# A minibinder for an RNase H domain, side chain by side chain

Our target is an RNase H type-1 domain-containing protein from Dendrobium catenatum.

Target sequence, possibly a single domain: MPPFFKLNTDGSVDISFAGFWGIIHDNFGQVIVDYAGPLSPCKILFSELMGLIKSLYICNNRGFIDIEIEVDSLLLIQIIKNVDVFYTQFFYIIRKIRMALSTLNYTIKHIFREGNTCADCMAKLGSRLEEDMEFGIDNLPHILKGLVNLDKIGLPYIRSG

Starting binder: MSDRTQERIKELIQEMQDEIAALERRVRQGAPNAPELRREIMALKEFVAFAEGILRKDEEARQ

Every structure and outcome here comes from computer prediction, so take each as a plausible guess that nobody has measured.

## The two binder helices

We begin by changing the binder's glutamate 46 to lysine, and the candidate is inferior by the score. Glu46, on the second helix, grazes the target's His142 and Ile143. Lysine reverses the charge and finds no lasting partner, while the binder's neighbouring Phe47 loses contact with target Met122. The starting design remains the current lead, and we build on it until a candidate surpasses it.

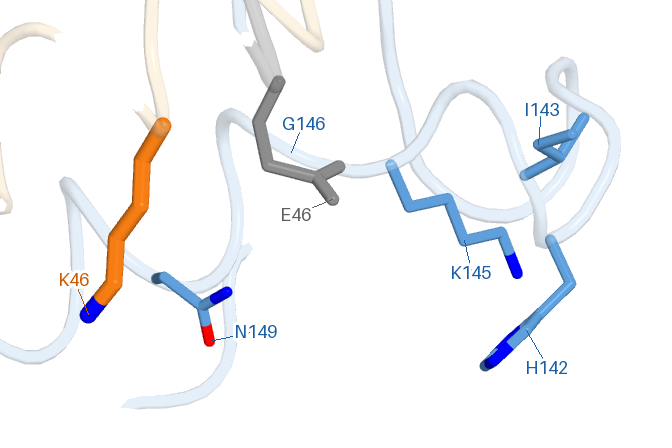
Glutamate 46 to lysine, with the old side chain in gray, the new one in orange, and target residues, including His142 and Ile143, in blue. Each close-up shows one of several predicted models, with close polar atoms joined by dashes; the description keeps to bonds found in a majority of the models.

Next, isoleucine 9 to leucine with phenylalanine 47 to tyrosine gives a far inferior score. On the first helix, position 9 trades target Leu125 for Leu129. Phe47 lies against target Cys121, Met122 and Leu125; tyrosine leaves Leu125, reaches Pro141 and hydrogen-bonds to the Cys118 backbone. The binder shifts, and its Phe50 picks up target Asn139. Losing Leu125 at both positions may be the cost, but we cannot divide the blame.

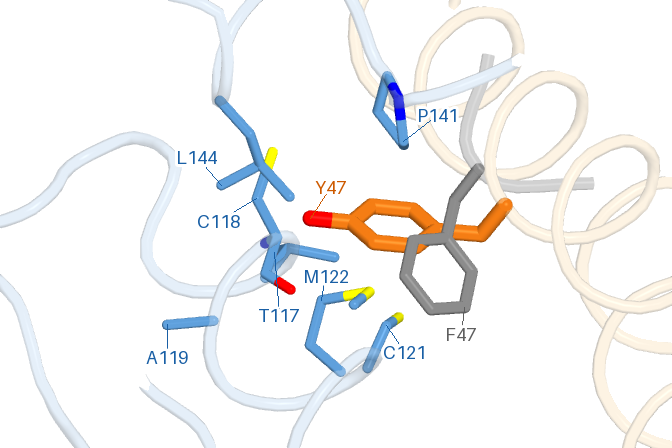
Phenylalanine 47 to tyrosine, near target Cys118, Cys121, Met122 and Pro141.

What about isoleucine 9 to tyrosine alone? By the score, it is far inferior. Ile9 rests on target Leu125, and with tyrosine there the binder cannot be placed reliably. A large ring with a polar tip probably fits this hydrophobic spot poorly.

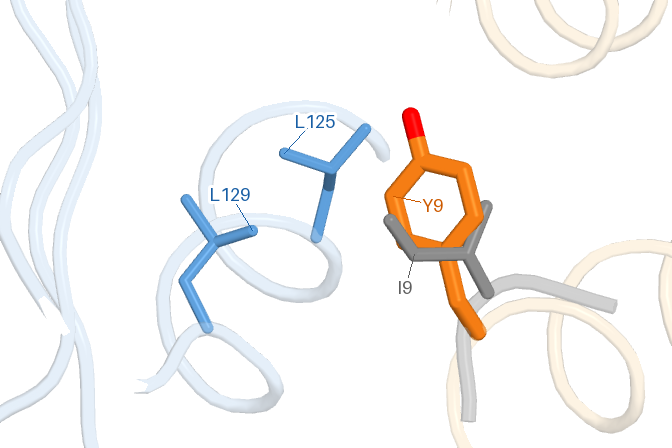
Isoleucine 9 to tyrosine, beside target Leu125 and Leu129.

Now take serine 2 to aspartate, glutamate 46 to tyrosine and lysine 57 to alanine, a combination that scores as far inferior. In the lead, Ser2 hydrogen-bonds to target Glu130, Glu46 brushes target His142 and Ile143, and Lys57 just reaches target Asn139. Aspartate might repel Glu130, but the candidate's placement is too uncertain to tell.

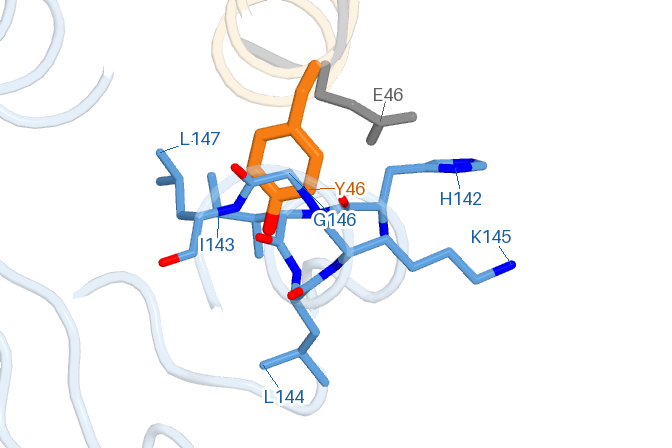
Glutamate 46 to tyrosine, overlaid on the earlier design's pose near target His142 and Ile143.

Threonine 5 to lysine, glutamate 40 to asparagine and phenylalanine 50 to tryptophan together are also far inferior by the score. Thr5 touches target Leu129 and hydrogen-bonds to Glu130, Glu40 skims target Thr117, and Phe50 nestles against target Met122, Leu125 and Phe135. No dependable complex emerges for the candidate. Either the lost threonine hydroxyl or the bulkier ring could contribute.

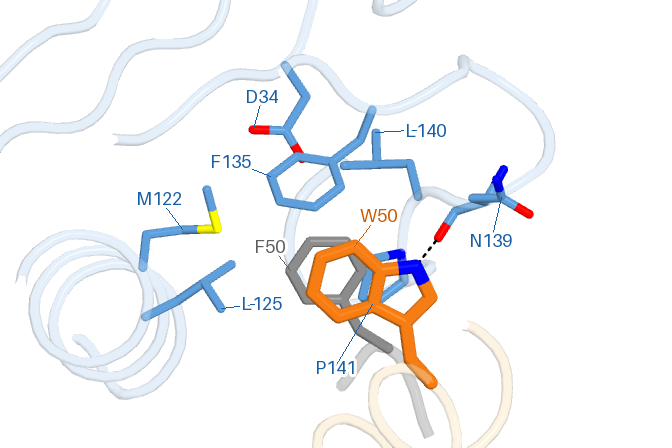
Phenylalanine 50 to tryptophan, among target Met122, Leu125, Phe135 and their neighbours.

## Around target Phe135, Asn139 and His142

We change phenylalanine 50 to leucine, isoleucine 54 to leucine and lysine 57 to glutamate, and the score is far inferior. Both leucines keep the same target partners: Leu125 and Phe135, plus Met122 for position 50 and Met133 for position 54. Glu57 loses a faint touch on target Asn139. These contacts hardly explain so large a drop, though side-chain shape or charge could matter.

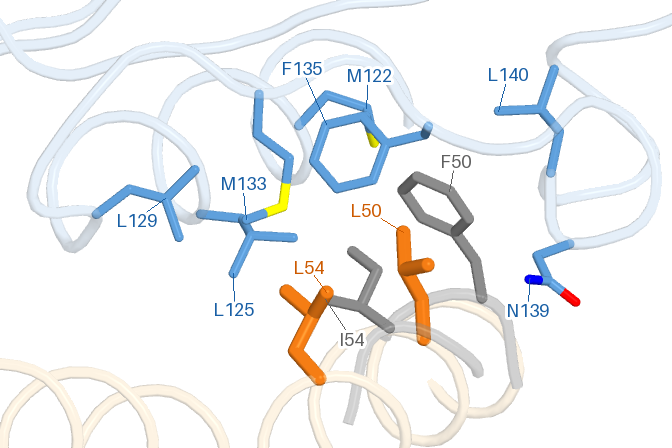
Phenylalanine 50 to leucine and isoleucine 54 to leucine, against target Met122, Leu125, Met133 and Phe135.

Glutamate 11 to aspartate, arginine 38 to lysine and lysine 57 to arginine make a candidate that is superior by the score. All three preserve charge. Positions 11 and 38 have no persistent target contact before or after, and arginine grazes target Asn139 just as lysine does, so their contacts leave the gain unexplained. We carry all three forward in the current lead.

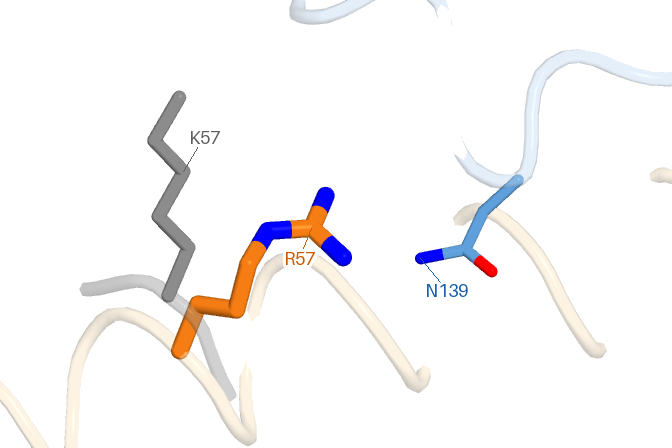
Lysine 57 to arginine, beside target Asn139.

With isoleucine 9 to histidine and glutamate 36 to asparagine, the score is far inferior to the new lead's. Ile9 sits on target Leu125 and Glu36 lightly touches target Ile158, but the candidate has no trustworthy placement. I suspect the polar ring at position 9, given what tyrosine does there, although this pair cannot establish that.

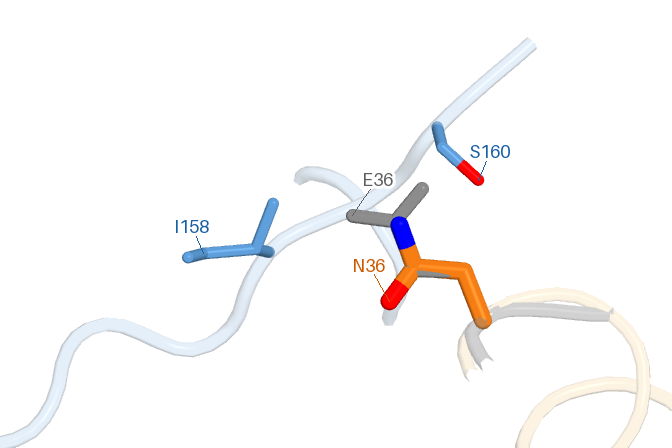
Glutamate 36 to asparagine, overlaid on the earlier design's pose near target Ile158 and Ser160.

Consider methionine 16 to leucine, glutamate 46 to lysine and arginine 57 to threonine. The score rates this set far inferior. Leu16 makes fuller contact with target Cys121 than methionine does. However, Lys46 lacks the hydrogen bond that Glu46 makes in the current lead to the backbone of target His142, Thr57 falls away from target Asn139, and the binder moves. Lysine 46 is unfavorable on its own, so it plausibly contributes here.

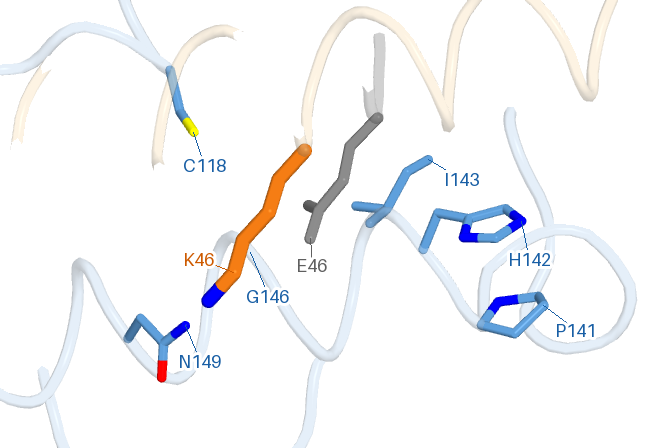
Glutamate 46 to lysine, near target Pro141, His142 and Ile143.

Serine 2 to histidine plus phenylalanine 50 to tyrosine comes out inferior by the score. His2 still touches target Glu130, without the hydrogen bond. In the current lead, Phe50 spans target Met122, Leu125, Phe135, Asn139, Leu140 and Pro141. Tyrosine gives up Leu125, Phe135 and Leu140 while hydrogen-bonding to target Asp34 and the Gly136 backbone. Notice that new hydrogen bonds need not repay the contacts lost.

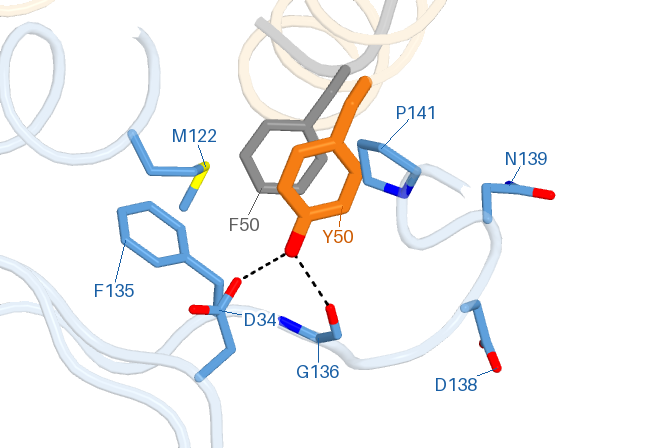
Phenylalanine 50 to tyrosine, with target Asp34, Met122, Phe135 and Gly136.

Pairing leucine 44 to methionine with isoleucine 54 to alanine yields an inferior score. Position 44 keeps its contact with target Thr117, whereas the short alanine no longer reaches target Phe135. That missing hydrophobic contact is the likelier cause, though it is not tested separately.

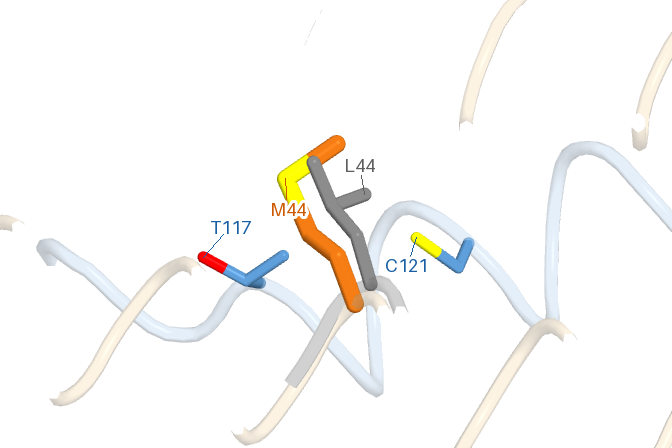
Leucine 44 to methionine, beside target Thr117 and Cys121.

## The target's Cys121–Arg128 helix and the interface edges

By itself, glutamate 36 to arginine is inferior by the score. A glancing contact with target Ile158 disappears, which explains little. The charge reversal may matter, but we see no specific partner to account for it.

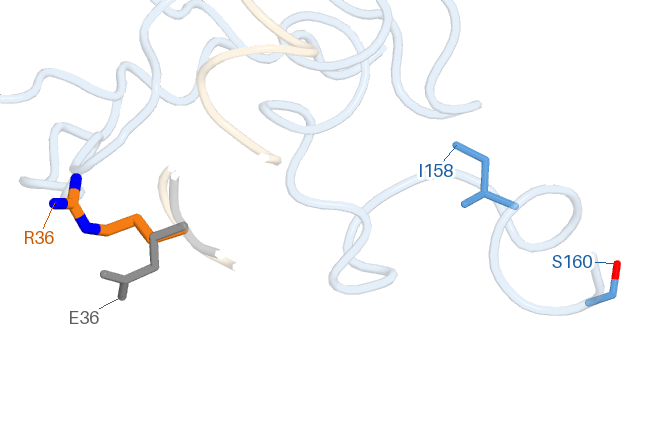
Glutamate 36 to arginine, near target Ile158 and Ser160.

When we change leucine 12 to serine, the score is far inferior. Leu12 lies across target Lys124, Leu125 and Arg128; remember that lysine and arginine offer long hydrocarbon stems as well as charged tips. With serine, the binder's position becomes uncertain. Presumably this small polar residue cannot fill a space that anchors the first helix.

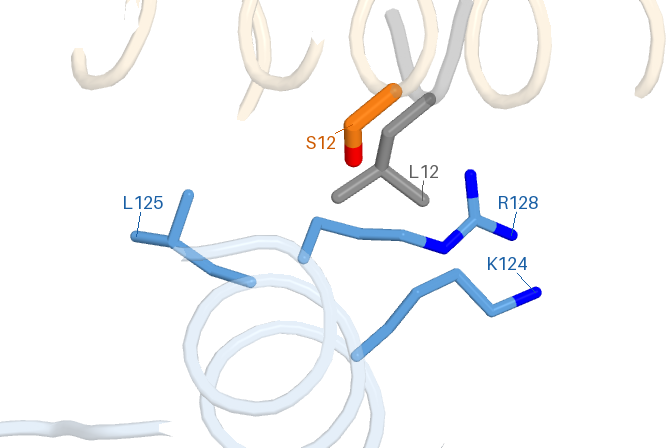
Leucine 12 to serine, facing target Lys124, Leu125 and Arg128.

Glutamate 15 to aspartate, alongside phenylalanine 50 to methionine, scores as inferior. Glu15 forms a salt bridge with target Arg128, which the shorter aspartate loses despite its matching charge. Of the target residues around Phe50, methionine retains only Met122 and Pro141. Either loss could explain the result.

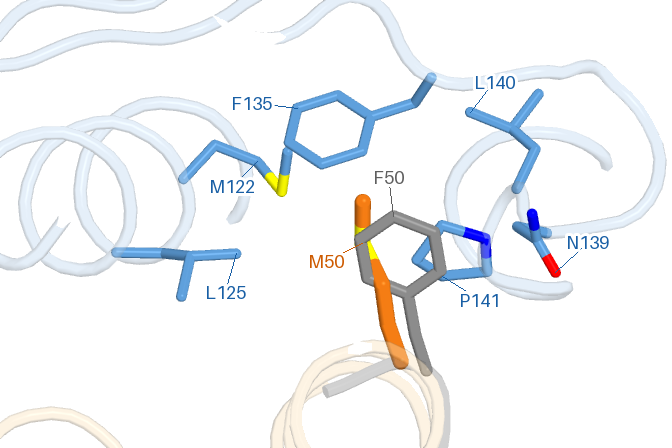
Phenylalanine 50 to methionine, among target Met122, Leu125, Phe135 and Pro141.

Now methionine 16 to lysine: the candidate is superior by the score and becomes the current lead. Methionine only brushes target Cys121, while lysine settles against it. Leucine also makes that contact, in a far inferior candidate with other substitutions, so we cannot say packing alone is responsible. The positive charge might suit nearby target Asp120, although no salt bridge is seen.

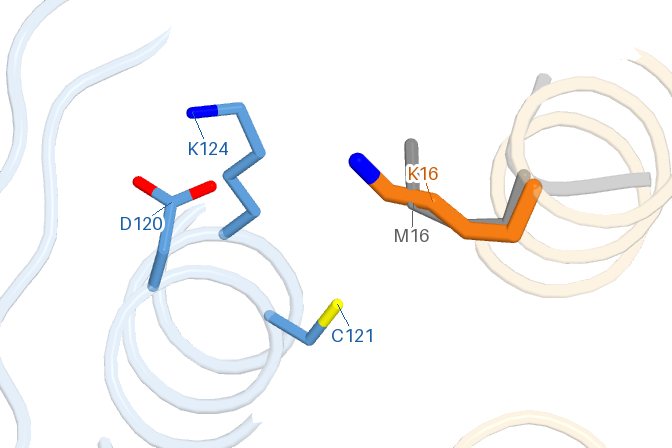
Methionine 16 to lysine, with target Asp120, Cys121 and Lys124.

Glycine 53 to tyrosine with alanine 61 to arginine earns a superior score, and both join the lead. Where glycine offers no side chain, Tyr53 leans on target Asp138 and Asn139. Position 61 has no stable target contact either way, and the binder's Arg57 gains a hydrogen bond to the backbone of target Phe135. The added ring seems the likelier source of the gain, but the two substitutions are never separated.

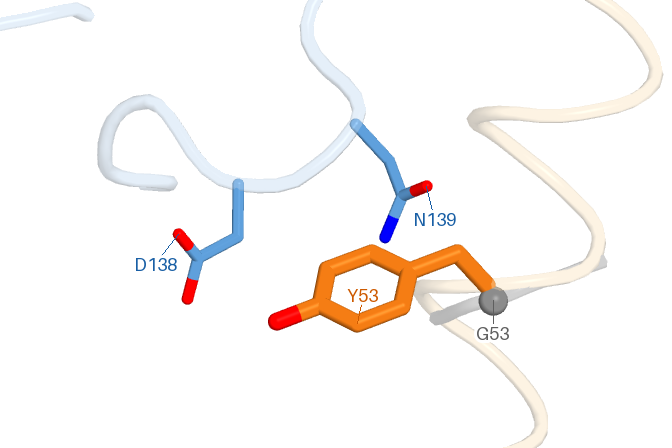
Glycine 53 to tyrosine, beside target Asp138 and Asn139.

## The whole interface

That candidate is our best overall, far superior to the start by the score and with a confidently predicted interface. It carries Asp11, Lys16, Lys38, Tyr53, Arg57 and Arg61.

Final binder: MSDRTQERIKDLIQEKQDEIAALERRVRQGAPNAPELKREIMALKEFVAFAEYILRRDEERRQ

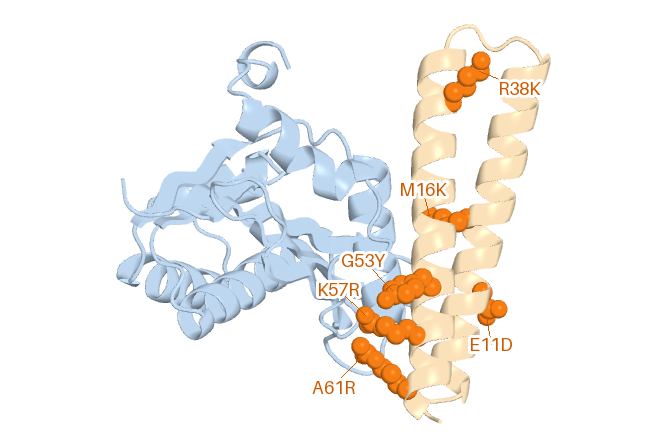
The final complex, with the target in pale blue, the binder in pale orange and side chains that differ from the start as orange spheres.

So what does this target want? The predictions favor a hydrophobic centre around its Leu125. On the binder, that means aliphatic Ile9 and Leu12, phenylalanines at 47 and 50, and Ile54 reaching target Phe135. The evidence is cleanest at 9 and 12, where single substitutions are tested.

Around that centre, the favored design keeps hydroxyls at 2 and 5 for target Glu130, and glutamates at 15 and 46 for target Arg128 and His142, respectively. Lysine at 16 is favored in its own right, while Tyr53 and Arg57, each introduced with other substitutions, extend the modelled contact along the target's Phe135–Asn139 loop.

The predictions argue against polar rings at binder position 9, a small polar residue at 12, and charge reversal at 36 or 46. Less directly, they discourage replacing either phenylalanine or shortening 15 or 54. Above all, they favor keeping the hydrophobic centre intact and adding contacts at its edges.